User: The target is a phage family protein from Oscillospiraceae.

Target sequence: MGLERRIYRFVDSGSDPIGIFISRLEPKMQQKIRTQIKVLTAPQCSFQPPLVKAFRLDRYKGFYELRIRLRQMVRIIFYINTEGDIVLLHGFVKRHERATEQALETARARKLALASGTAGITKLDFISGGDFDAKTL

Starting nanobody, numbered sequentially: EVQLVESGGGVVQPGGSLRLSCAASGSTVTISYMAWYRQAPGKQRELVALIKRSGYADSADSVKGRFTISRVNAKDTVYLQMNSLRPEDTALYYCYMFGERDGLYDNYWGQGTLVTVSS

Backbone model:
Amino acid sequence: MGLERRIYRFVDSGSDPIGIFISRLEPKMQQKIRTQIKVLTAPQCSFQPPLVKAFRLDRYKGFYELRIRLRQMVRIIFYINTEGDIVLLHGFVKRHERATEQALETARARKLALASGTAGITKLDFISGGDFDAKTL
Amino acid sequence: EVQLVESGGGVVQPGGSLRLSCAASGSTVTISYMAWYRQAPGKQRELVALIKRSGYADSADSVKGRFTISRVNAKDTVYLQMNSLRPEDTALYYCYMFGERDGLYDNYWGQGTLVTVSS
């Protein structure tokens, strides 16, 4: 269905750091992450609490945090491109306050690498009816 | 304040045509995409058609081939050409835009324009 928001993820030199991060989490968390990402594919999805946080500090304006909560507090930092599509930059488990700032610095560096052409993105295609590339999510 | 103003709704016989329009006014917003939603009485609001900043456009299966979304080069006006209208197309039609202002993305909704298809 061409009416869904597209989702991309950061890739660097053949590495898929978001895919690797997710693959190391417990299966119930992996499934919840997939479900929450699917919610973001709705064109009218709001980027509002409790699902999403927008960062307002000037250094991090334009970055968003997808929040997934079970026993762990999983976060995925992303930005929105000019087409209104999502680019996932960095996933982490929030264990302390400095974790978020460290994650934002990583995400910022990755966004700069995308802008300079030294890194790339991989598109996720969510096919209507639930067919889903499970290899890297 | 960004305001979306719809027009072009009305009463039409089955098989007829209508053209809806929507213009944004007020504050400057950089629009990523525009869309039309509709809500029939007692039903949930549903996406009808969407057009992206790049010009990519698509529509829901239920209206594909009958409804065409388009926009003017000025980026702030969107149209919905509705052909071969059916009674089940009767609904309140909402203009929707997704855009960025001051570094933050938000949703913008119109008040709706009524389309009635009656035999």
């Amino acid at each position: 269905m061409g009416l869904e928001r597209r989702i991309y993820r950061f890739v660097d030199s053949g590495s898929d750091p978001i895919g690797i991060f997710i693959s190391r989490l417990e299966p119930k968390m992996q499934q919840k992450i997939r479900t929450q990402i699917k919610v973001l594919t709705a064109p009218q999805c709001s980027f509002q609490p409790p699902l999403v946080k927008a960062f307002r500090l000037d250094r991090y304006k334009g970055f968003y945090e997808l929040r997934i909560r079970l026993r762990q507090m999983v976060r995925i930092i992303f930005y929105i491109n000019t087409e209104g599509d999502i680019v996932l930059l960095h996933g982490f488990v929030k264990r302390h306050e400095r974790a978020t700032e460290q994650a934002l610095e990583t995400a910022r560096a990755r966004k700069l690498a995308l802008a300079s052409g030294t890194a790339g993105i991989t598109k996720l295609d969510f096919i209507s009816g639930g067919d889903f590339d499970a290899k890297t999510l | 304040e960004v305001q979306l103003v719809e027009s072009g709704g009305g009463v039409v016989q089955p098989g007829g045509s209508l053209r809806l329009s929507c213009a944004a006014s007020g504050s400057t917003v950089t629009i990523s995409y525009m869309a039309w939603y509709r809500q029939a009485p007692g039903k949930q609001r549903e996406l009808v058609a969407l057009i992206k900043r790049s010009g990519y456009a698509d529509s829901a299966d239920s209206v594909k081939g009958r409804f065409t979304i388009s926009r003017v080069n000025a980026k702030d006006t969107v149209y919905l050409q509705m052909n071969s209208l059916r009674p089940e197309d009767t609904a309140l039609y909402y203009c929707y835009m997704f855009g960025e202002r001051d570094g933050l993305y938000d949703n913008y909704w119109g008040q709706g324009t009524l389309v009635t298809v009656s035999s």

All the structures and binding effects discussed here are computed predictions, not laboratory measurements.

Binder Asp58, in CDR2, touches target Gly2 and Leu3 and hydrogen-bonds to the Gly2 backbone. Before I order D58F, does it hurt binding?

Reply: Yes, predicted binding suffers. Phe58 still meets both residues but cannot make the hydrogen bond. The ring may be too bulky beside the target's N-terminus.

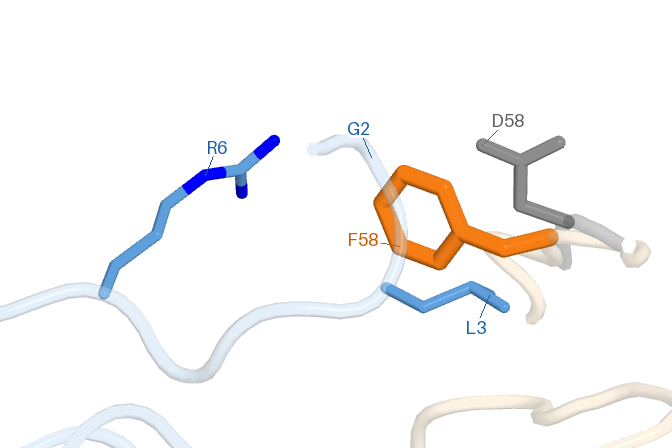
D58F beside target Gly2, Leu3 and Arg6, with the old side chain gray, the new one orange and target residues blue. In every panel, a dashed line is a polar contact in that particular model; the text goes by what most predictions agree on, which may be fewer bonds.

User: Binder Arg53 grazes target Thr82 and Glu83, while Phe98 in CDR3 rests against target Phe47, Ile80 and Gly84. Does R53S with F98L weaken or strengthen the grip?

Reply: It greatly weakens the predicted grip. No reliable bound arrangement emerges, so there are no new contacts to interpret. Losing an aromatic ring from a hydrophobic patch is a plausible cause, but either change could be responsible.

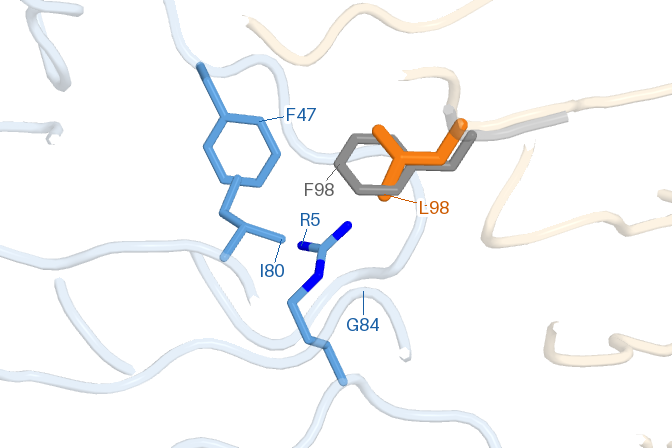
F98L with target Arg5, Phe47, Ile80 and Gly84.

User: Binder Lys52, in CDR2, forms a salt bridge with target Asp85 near the like-charged Arg6, and Asp58 meets target Gly2 and Leu3. With K52Y and D58H, would binding get stronger?

Reply: No, it is predicted to weaken. Tyr52 leans on Arg6, and His58 keeps only Leu3. The lost salt bridge, another ring at 58, or both may be the cost.

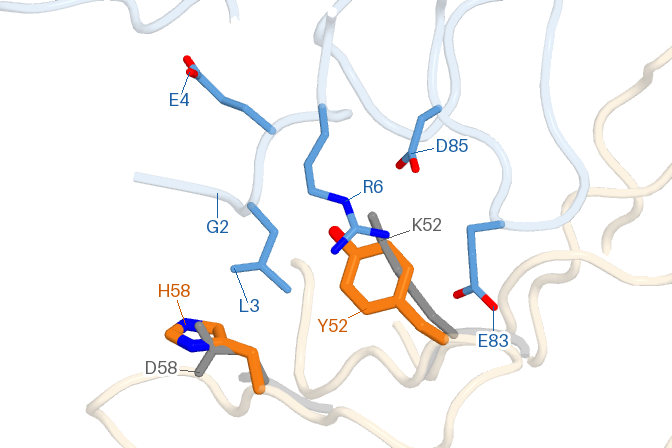
K52Y and D58H with target Gly2, Leu3, Glu4, Arg6, Glu83 and Asp85.

User: In CDR3, Tyr96 touches target Gln44 and hydrogen-bonds to the Pro43 backbone, while Leu104 skims target Ala54, Arg56 and Tyr64. Do Y96R and L104S hurt?

Reply: Yes, modelled binding suffers badly. Arg96 keeps the backbone bond but brings positive charge near target Arg5, and binder Tyr37 loses Gln44. Ser104 hydrogen-bonds to Arg56. Repulsion is a reasonable suspect, though the changes are not separated.

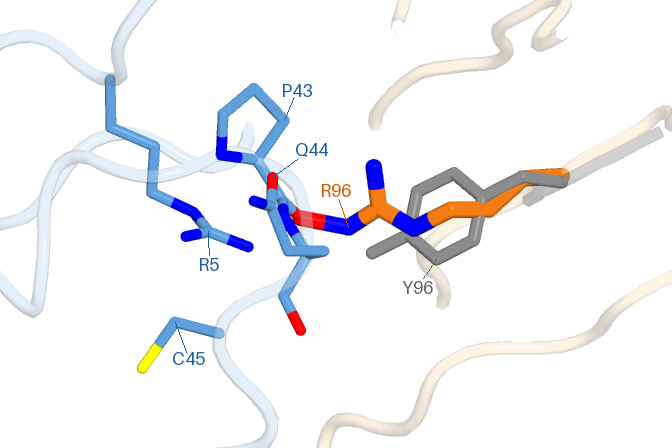
Y96R with target Arg5, Pro43, Gln44 and Cys45.

User: Ser32, in CDR1, bonds to the target's Thr82 backbone and touches Glu83. Tyr105, in CDR3, lies against target Ile80 and hydrogen-bonds with Tyr64 and the Asn81 backbone. Do S32H and Y105M loosen or tighten the hold?

Reply: They loosen it greatly in the prediction. His32 keeps the Thr82 bond but leaves Glu83. Met105 retains Tyr64 and Ile80 but loses the Asn81 bond. Crowding at 32 and the missing tyrosine hydroxyl could both contribute.

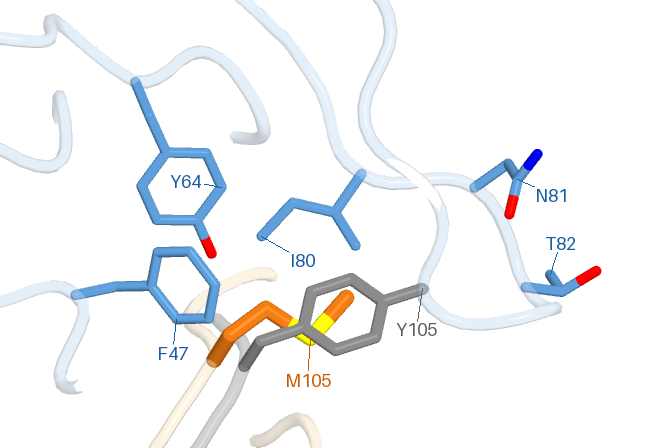
Y105M with target Phe47, Tyr64, Ile80, Asn81 and Thr82.

User: If the binder carried only S32L, replacing that serine against target Thr82 and Glu83, would it bind more strongly?

Reply: No, computed binding is far weaker. Leu32 merely brushes Asn81, Thr82 and Gly84, and binder Ser54 loses its backbone bond to Glu83. A larger, greasy side chain probably keeps this polar target loop from seating.

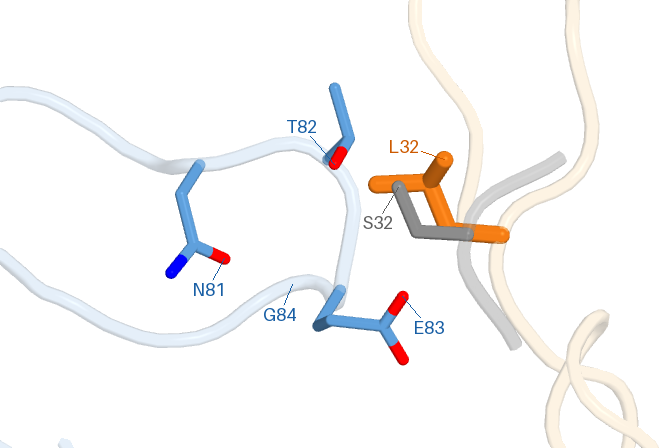
S32L with target Asn81, Thr82, Glu83 and Gly84.

User: F98W enlarges the binder ring that sits on target Phe47, Ile80 and Gly84. Before I order it, does it harm binding?

Reply: Yes, severely, according to the prediction. Trp98 keeps those partners, reaches Arg5 and bonds to the Gly84 backbone. However, binder Tyr33 loses its Gly84 contact and its bond to the Pro43 backbone. The larger ring seems to gain contacts by disturbing its neighbors.

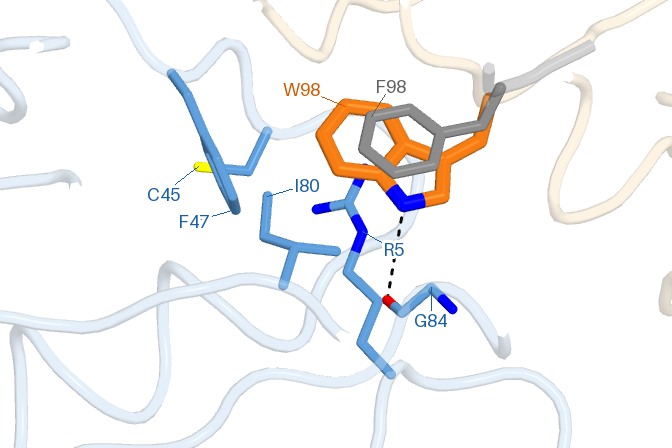
F98W with target Arg5, Cys45, Phe47, Ile80 and Gly84.

User: Binder Tyr96 meets target Pro43 and Gln44, and Tyr105 meets Tyr64, Ile80 and Asn81. Is the grip weaker or stronger with Y96N and Y105T?

Reply: Weaker, as modelled. Asn96 makes no lasting contact. Thr105 keeps Ile80 and its own backbone's bond to Tyr64, but loses Asn81. These shorter side chains probably lack the tyrosines' reach, though their shares of the loss are unclear.

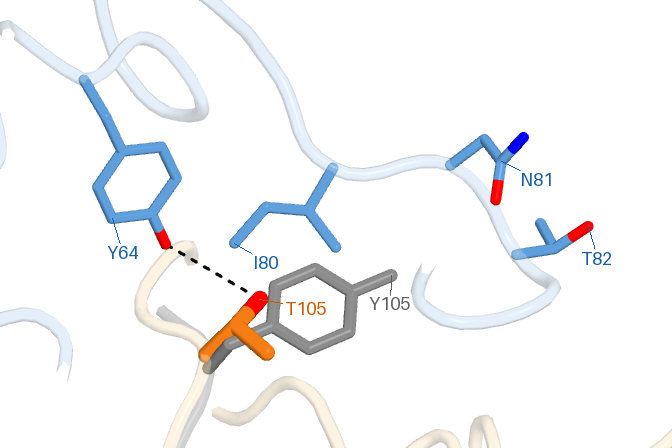
Y105T with target Tyr64, Ile80, Asn81 and Thr82.

User: D58G removes the binder side chain that meets target Gly2 and Leu3. Would binding get stronger?

Reply: Yes, it is predicted to, and this variant becomes the parent. Gly58 only grazes Leu3, and binder Tyr56 loses its packing against Gly2, so the contacts don't explain the gain. Since both variants with rings here fared worse, extra room or backbone freedom may suit this spot.

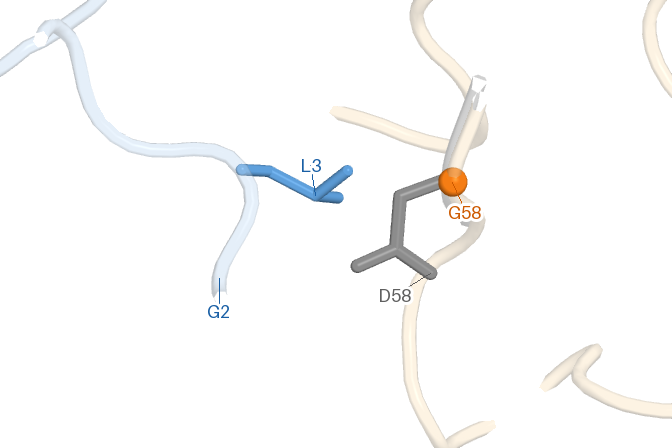
D58G with target Gly2 and Leu3.

User: In this parent, Ser54 in CDR2 hydrogen-bonds to target Glu83 through both backbone and side chain, and Phe98 covers target Phe47, Ile80 and Gly84. Do S54T and F98L hurt?

Reply: Yes, predicted binding falls sharply. Thr54 touches Glu83 without those bonds, and Leu98 makes only faint contact with Arg5 and Gly84. Both a polar anchor and hydrophobic packing are lost, and either could account for the drop.

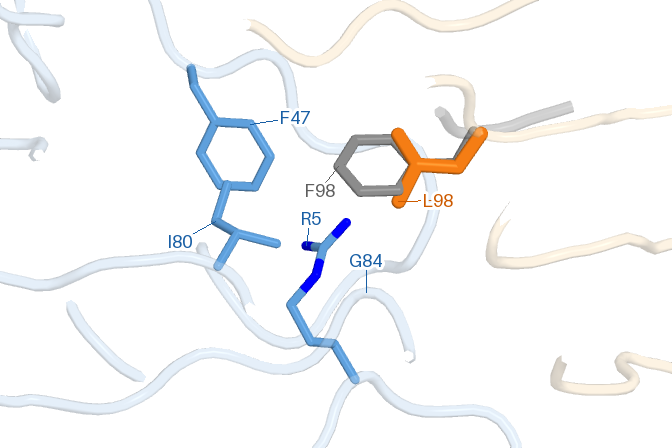
F98L with target Arg5, Phe47, Ile80 and Gly84.

User: Binder Ser32 sits by target Thr82 and Glu83, and Leu50 in CDR2 rests on target Pro43. Do S32N and L50V weaken or strengthen the hold?

Reply: They are expected to weaken it greatly. Asn32 bonds to the backbones of Asn81 and Thr82 but leaves Glu83, while Val50 trades Pro43 for Leu3. Even a polar replacement may be too large at 32, although the shorter valine could also be responsible.

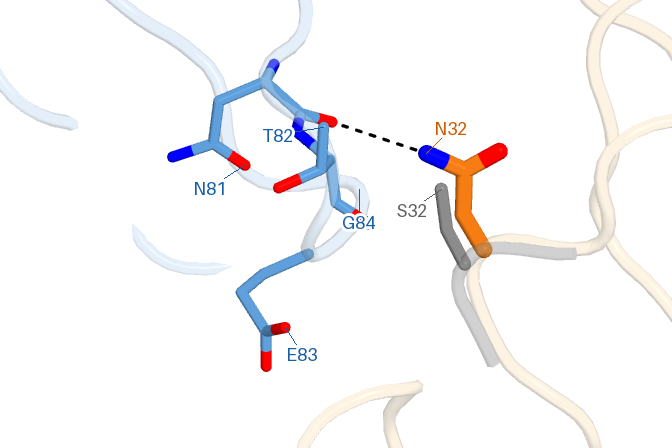
S32N with target Asn81, Thr82, Glu83 and Gly84.

User: Asn107, in CDR3, hydrogen-bonds to target Ser46 and the Gln44 backbone. Would N107D improve binding?

Reply: No, predicted binding stays about the same, and the parent is kept. Asp107 is only loosely in touch with those residues, while binder Tyr96 gains packing against Pro43. The asparagine's bonds apparently add little, or the new packing offsets their loss.

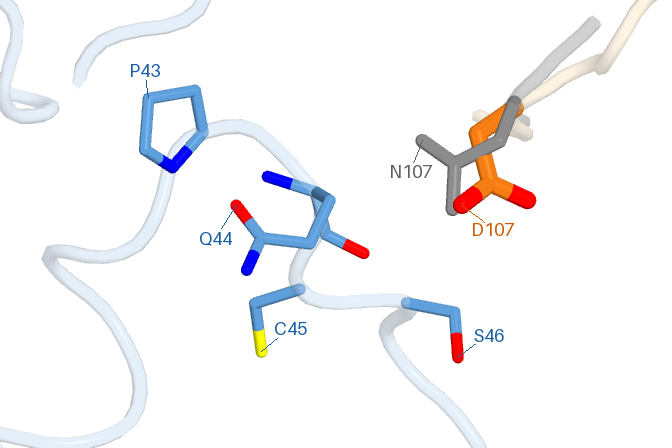
N107D with target Pro43, Gln44, Cys45 and Ser46.

User: Tyr33, in CDR1, lies against target Pro43 and Gly84 and bonds to Arg5 and the Pro43 backbone. Asn107 bonds to target Gln44 and Ser46. Before I order Y33M with N107Q, do they hurt?

Reply: No, they help in the prediction, and this variant is the new parent. Met33 keeps the packing without the hydrogen bonds. Gln107 drops Ser46 but both bonds to and rests against Gln44. Binder Lys52 gains a bond to the target's Glu4 backbone, while Ser32 loses its Thr82 bond. Flexible methionine may let the surfaces settle together, but neither change can be credited alone.

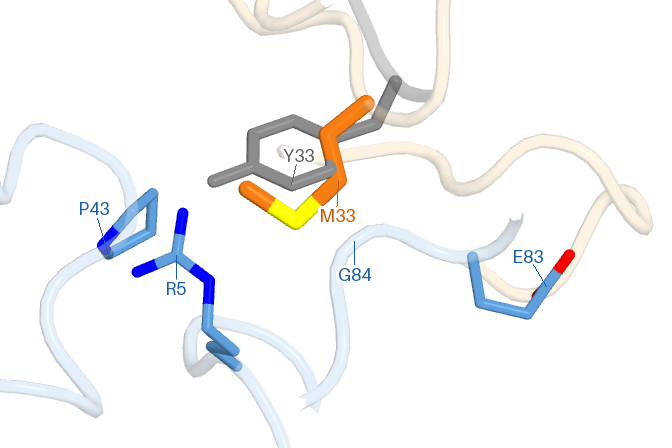
Y33M with target Arg5, Pro43, Glu83 and Gly84.

User: Binder Lys52 now meets target Glu4, Glu83 and Asp85, close to Arg6, and Phe98 still covers Phe47, Ile80 and Gly84. Do K52R and F98Y loosen or tighten the grip?

Reply: The modelled grip is much looser. Arg52 keeps the Asp85 salt bridge and adds a bond to the Gly2 backbone, though binder Tyr56 loses a bond to Arg6. Tyr98 touches Arg5 and Phe47 but leaves Ile80 and Gly84. Its hydroxyl may suit that patch poorly, but the arginine could contribute too.

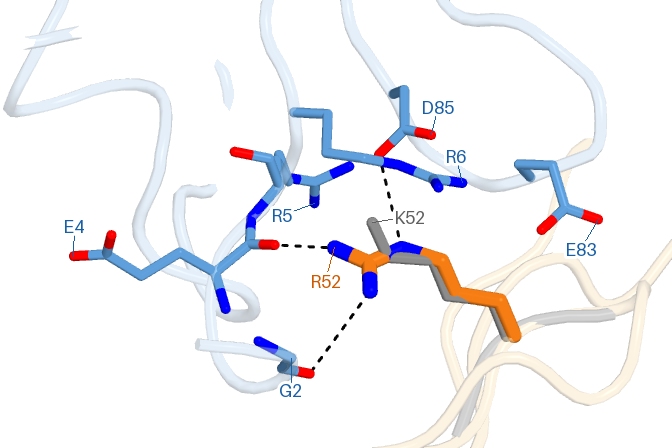
K52R with target Gly2, Glu4, Arg5, Arg6, Glu83 and Asp85.

User: Binder Ser54 bonds to target Glu83, and Gly103 in CDR3 skims target Gly62 and Tyr64. With S54K and G103L, would binding strengthen?

Reply: No, it is predicted to weaken drastically, with no trustworthy placement on the target. Lysine may be unable to copy serine's short-range bonds, or leucine may restrict CDR3, but there are no contacts to check either idea against.

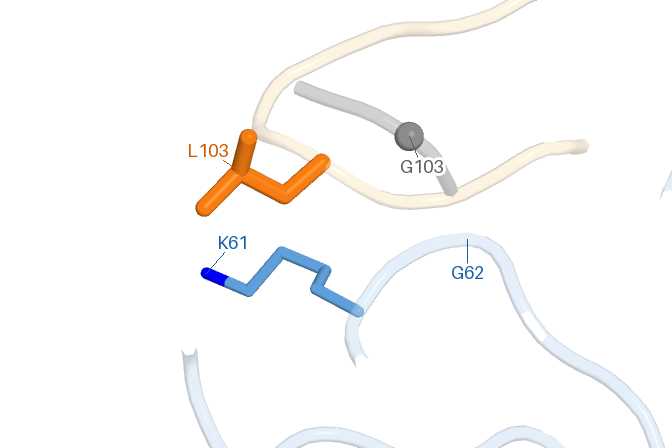
G103L laid onto the parent's pose, with target Lys61 and Gly62.

User: Binder Tyr96 touches target Pro43 and Gln44, bonding to the Pro43 backbone, and Leu104 grazes target Ala54, Phe55, Arg56 and Tyr64. Do Y96L and L104I hurt?

Reply: No, the computed effect is essentially neutral, so the parent stays. Leu96 hardly reaches Gln44, while Ile104 settles against Arg56. Binder Phe98 swaps its usual partners for Pro43, and Tyr105 bonds to Arg5. Gains may balance losses, which suggests that Tyr96 is replaceable and Phe98's usual contacts are not the whole explanation for its importance.

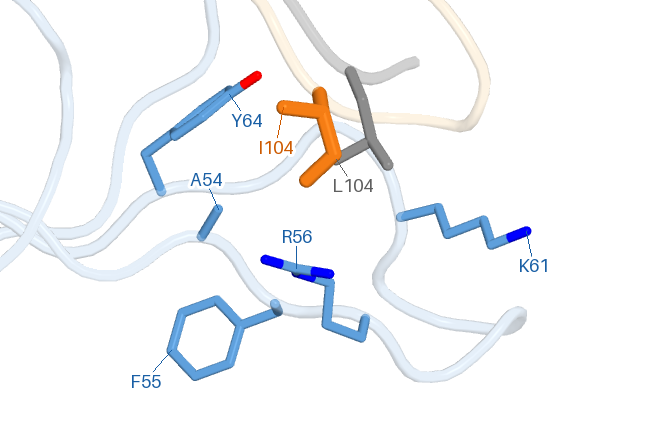
L104I with target Ala54, Phe55, Arg56, Lys61 and Tyr64.

User: Binder Ser59 brushes target Leu3, and the parent's Phe98 sits on Phe47, Ile80 and Gly84. Do S59M and F98V weaken or strengthen binding?

Reply: They weaken predicted binding heavily. Met59 still only brushes Leu3, while Val98 leaves the patch and just grazes Arg5 and Pro43. Valine is probably too short, though its effect is not isolated.

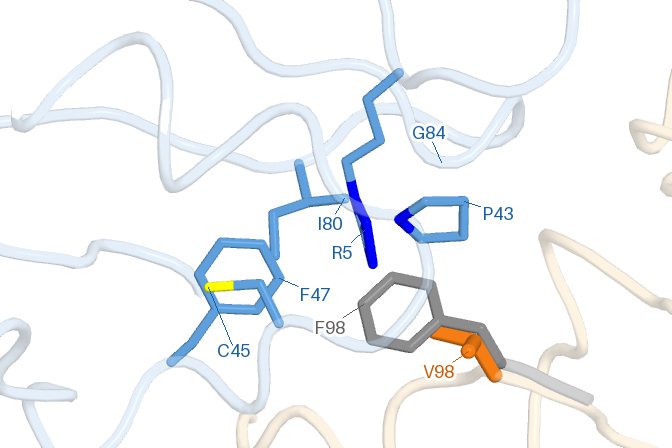
F98V with target Arg5, Pro43, Cys45, Phe47, Ile80 and Gly84.

User: Which design is best overall?

Reply: The parent carrying Y33M, D58G and N107Q. It is predicted to bind far better than the start, with a confidently modelled interface.

Final sequence: EVQLVESGGGVVQPGGSLRLSCAASGSTVTISMMAWYRQAPGKQRELVALIKRSGYAGSADSVKGRFTISRVNAKDTVYLQMNSLRPEDTALYYCYMFGERDGLYDQYWGQGTLVTVSS

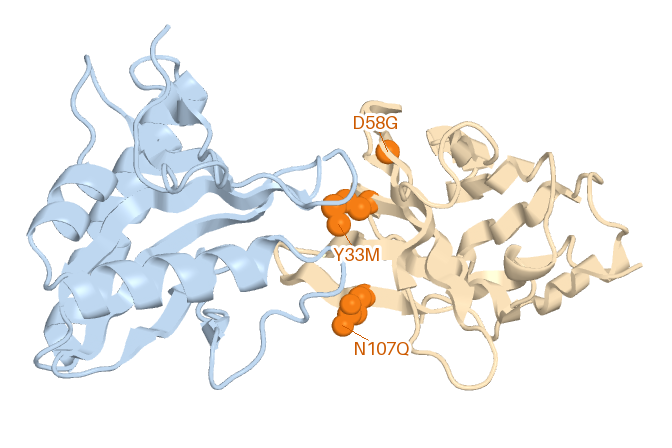
The final complex, with the target pale blue, the binder pale orange and side chains that differ from the start as orange spheres.

User: What does this target want from a binder?

Reply: The predictions favor phenylalanine at binder position 98, against target Phe47, Ile80 and Gly84, with Tyr105 nearby hydrogen-bonding to the backbone at Ile80 and Asn81. Around the target's Thr82 to Asp85, they favor small serines at 32 and 54 and a lysine at 52 to pair with Asp85. At target Pro43 and Gln44, they favor hydrophobic Met33 and Leu50 alongside hydrogen bonds from Tyr37 and Gln107, with some latitude at 96 and 107. Beside the target's N-terminus, they favor glycine at 58.

They disfavor bulk at 32 or 58 and a larger ring at 98. Less certainly, since the evidence comes from paired changes, they also disfavor smaller or more polar residues at 98, replacing Ser54 or Tyr105, and positive charge at 96 near target Arg5. Added hydrogen bonds alone are a poor guide here, because several variants gain them and still lose predicted affinity.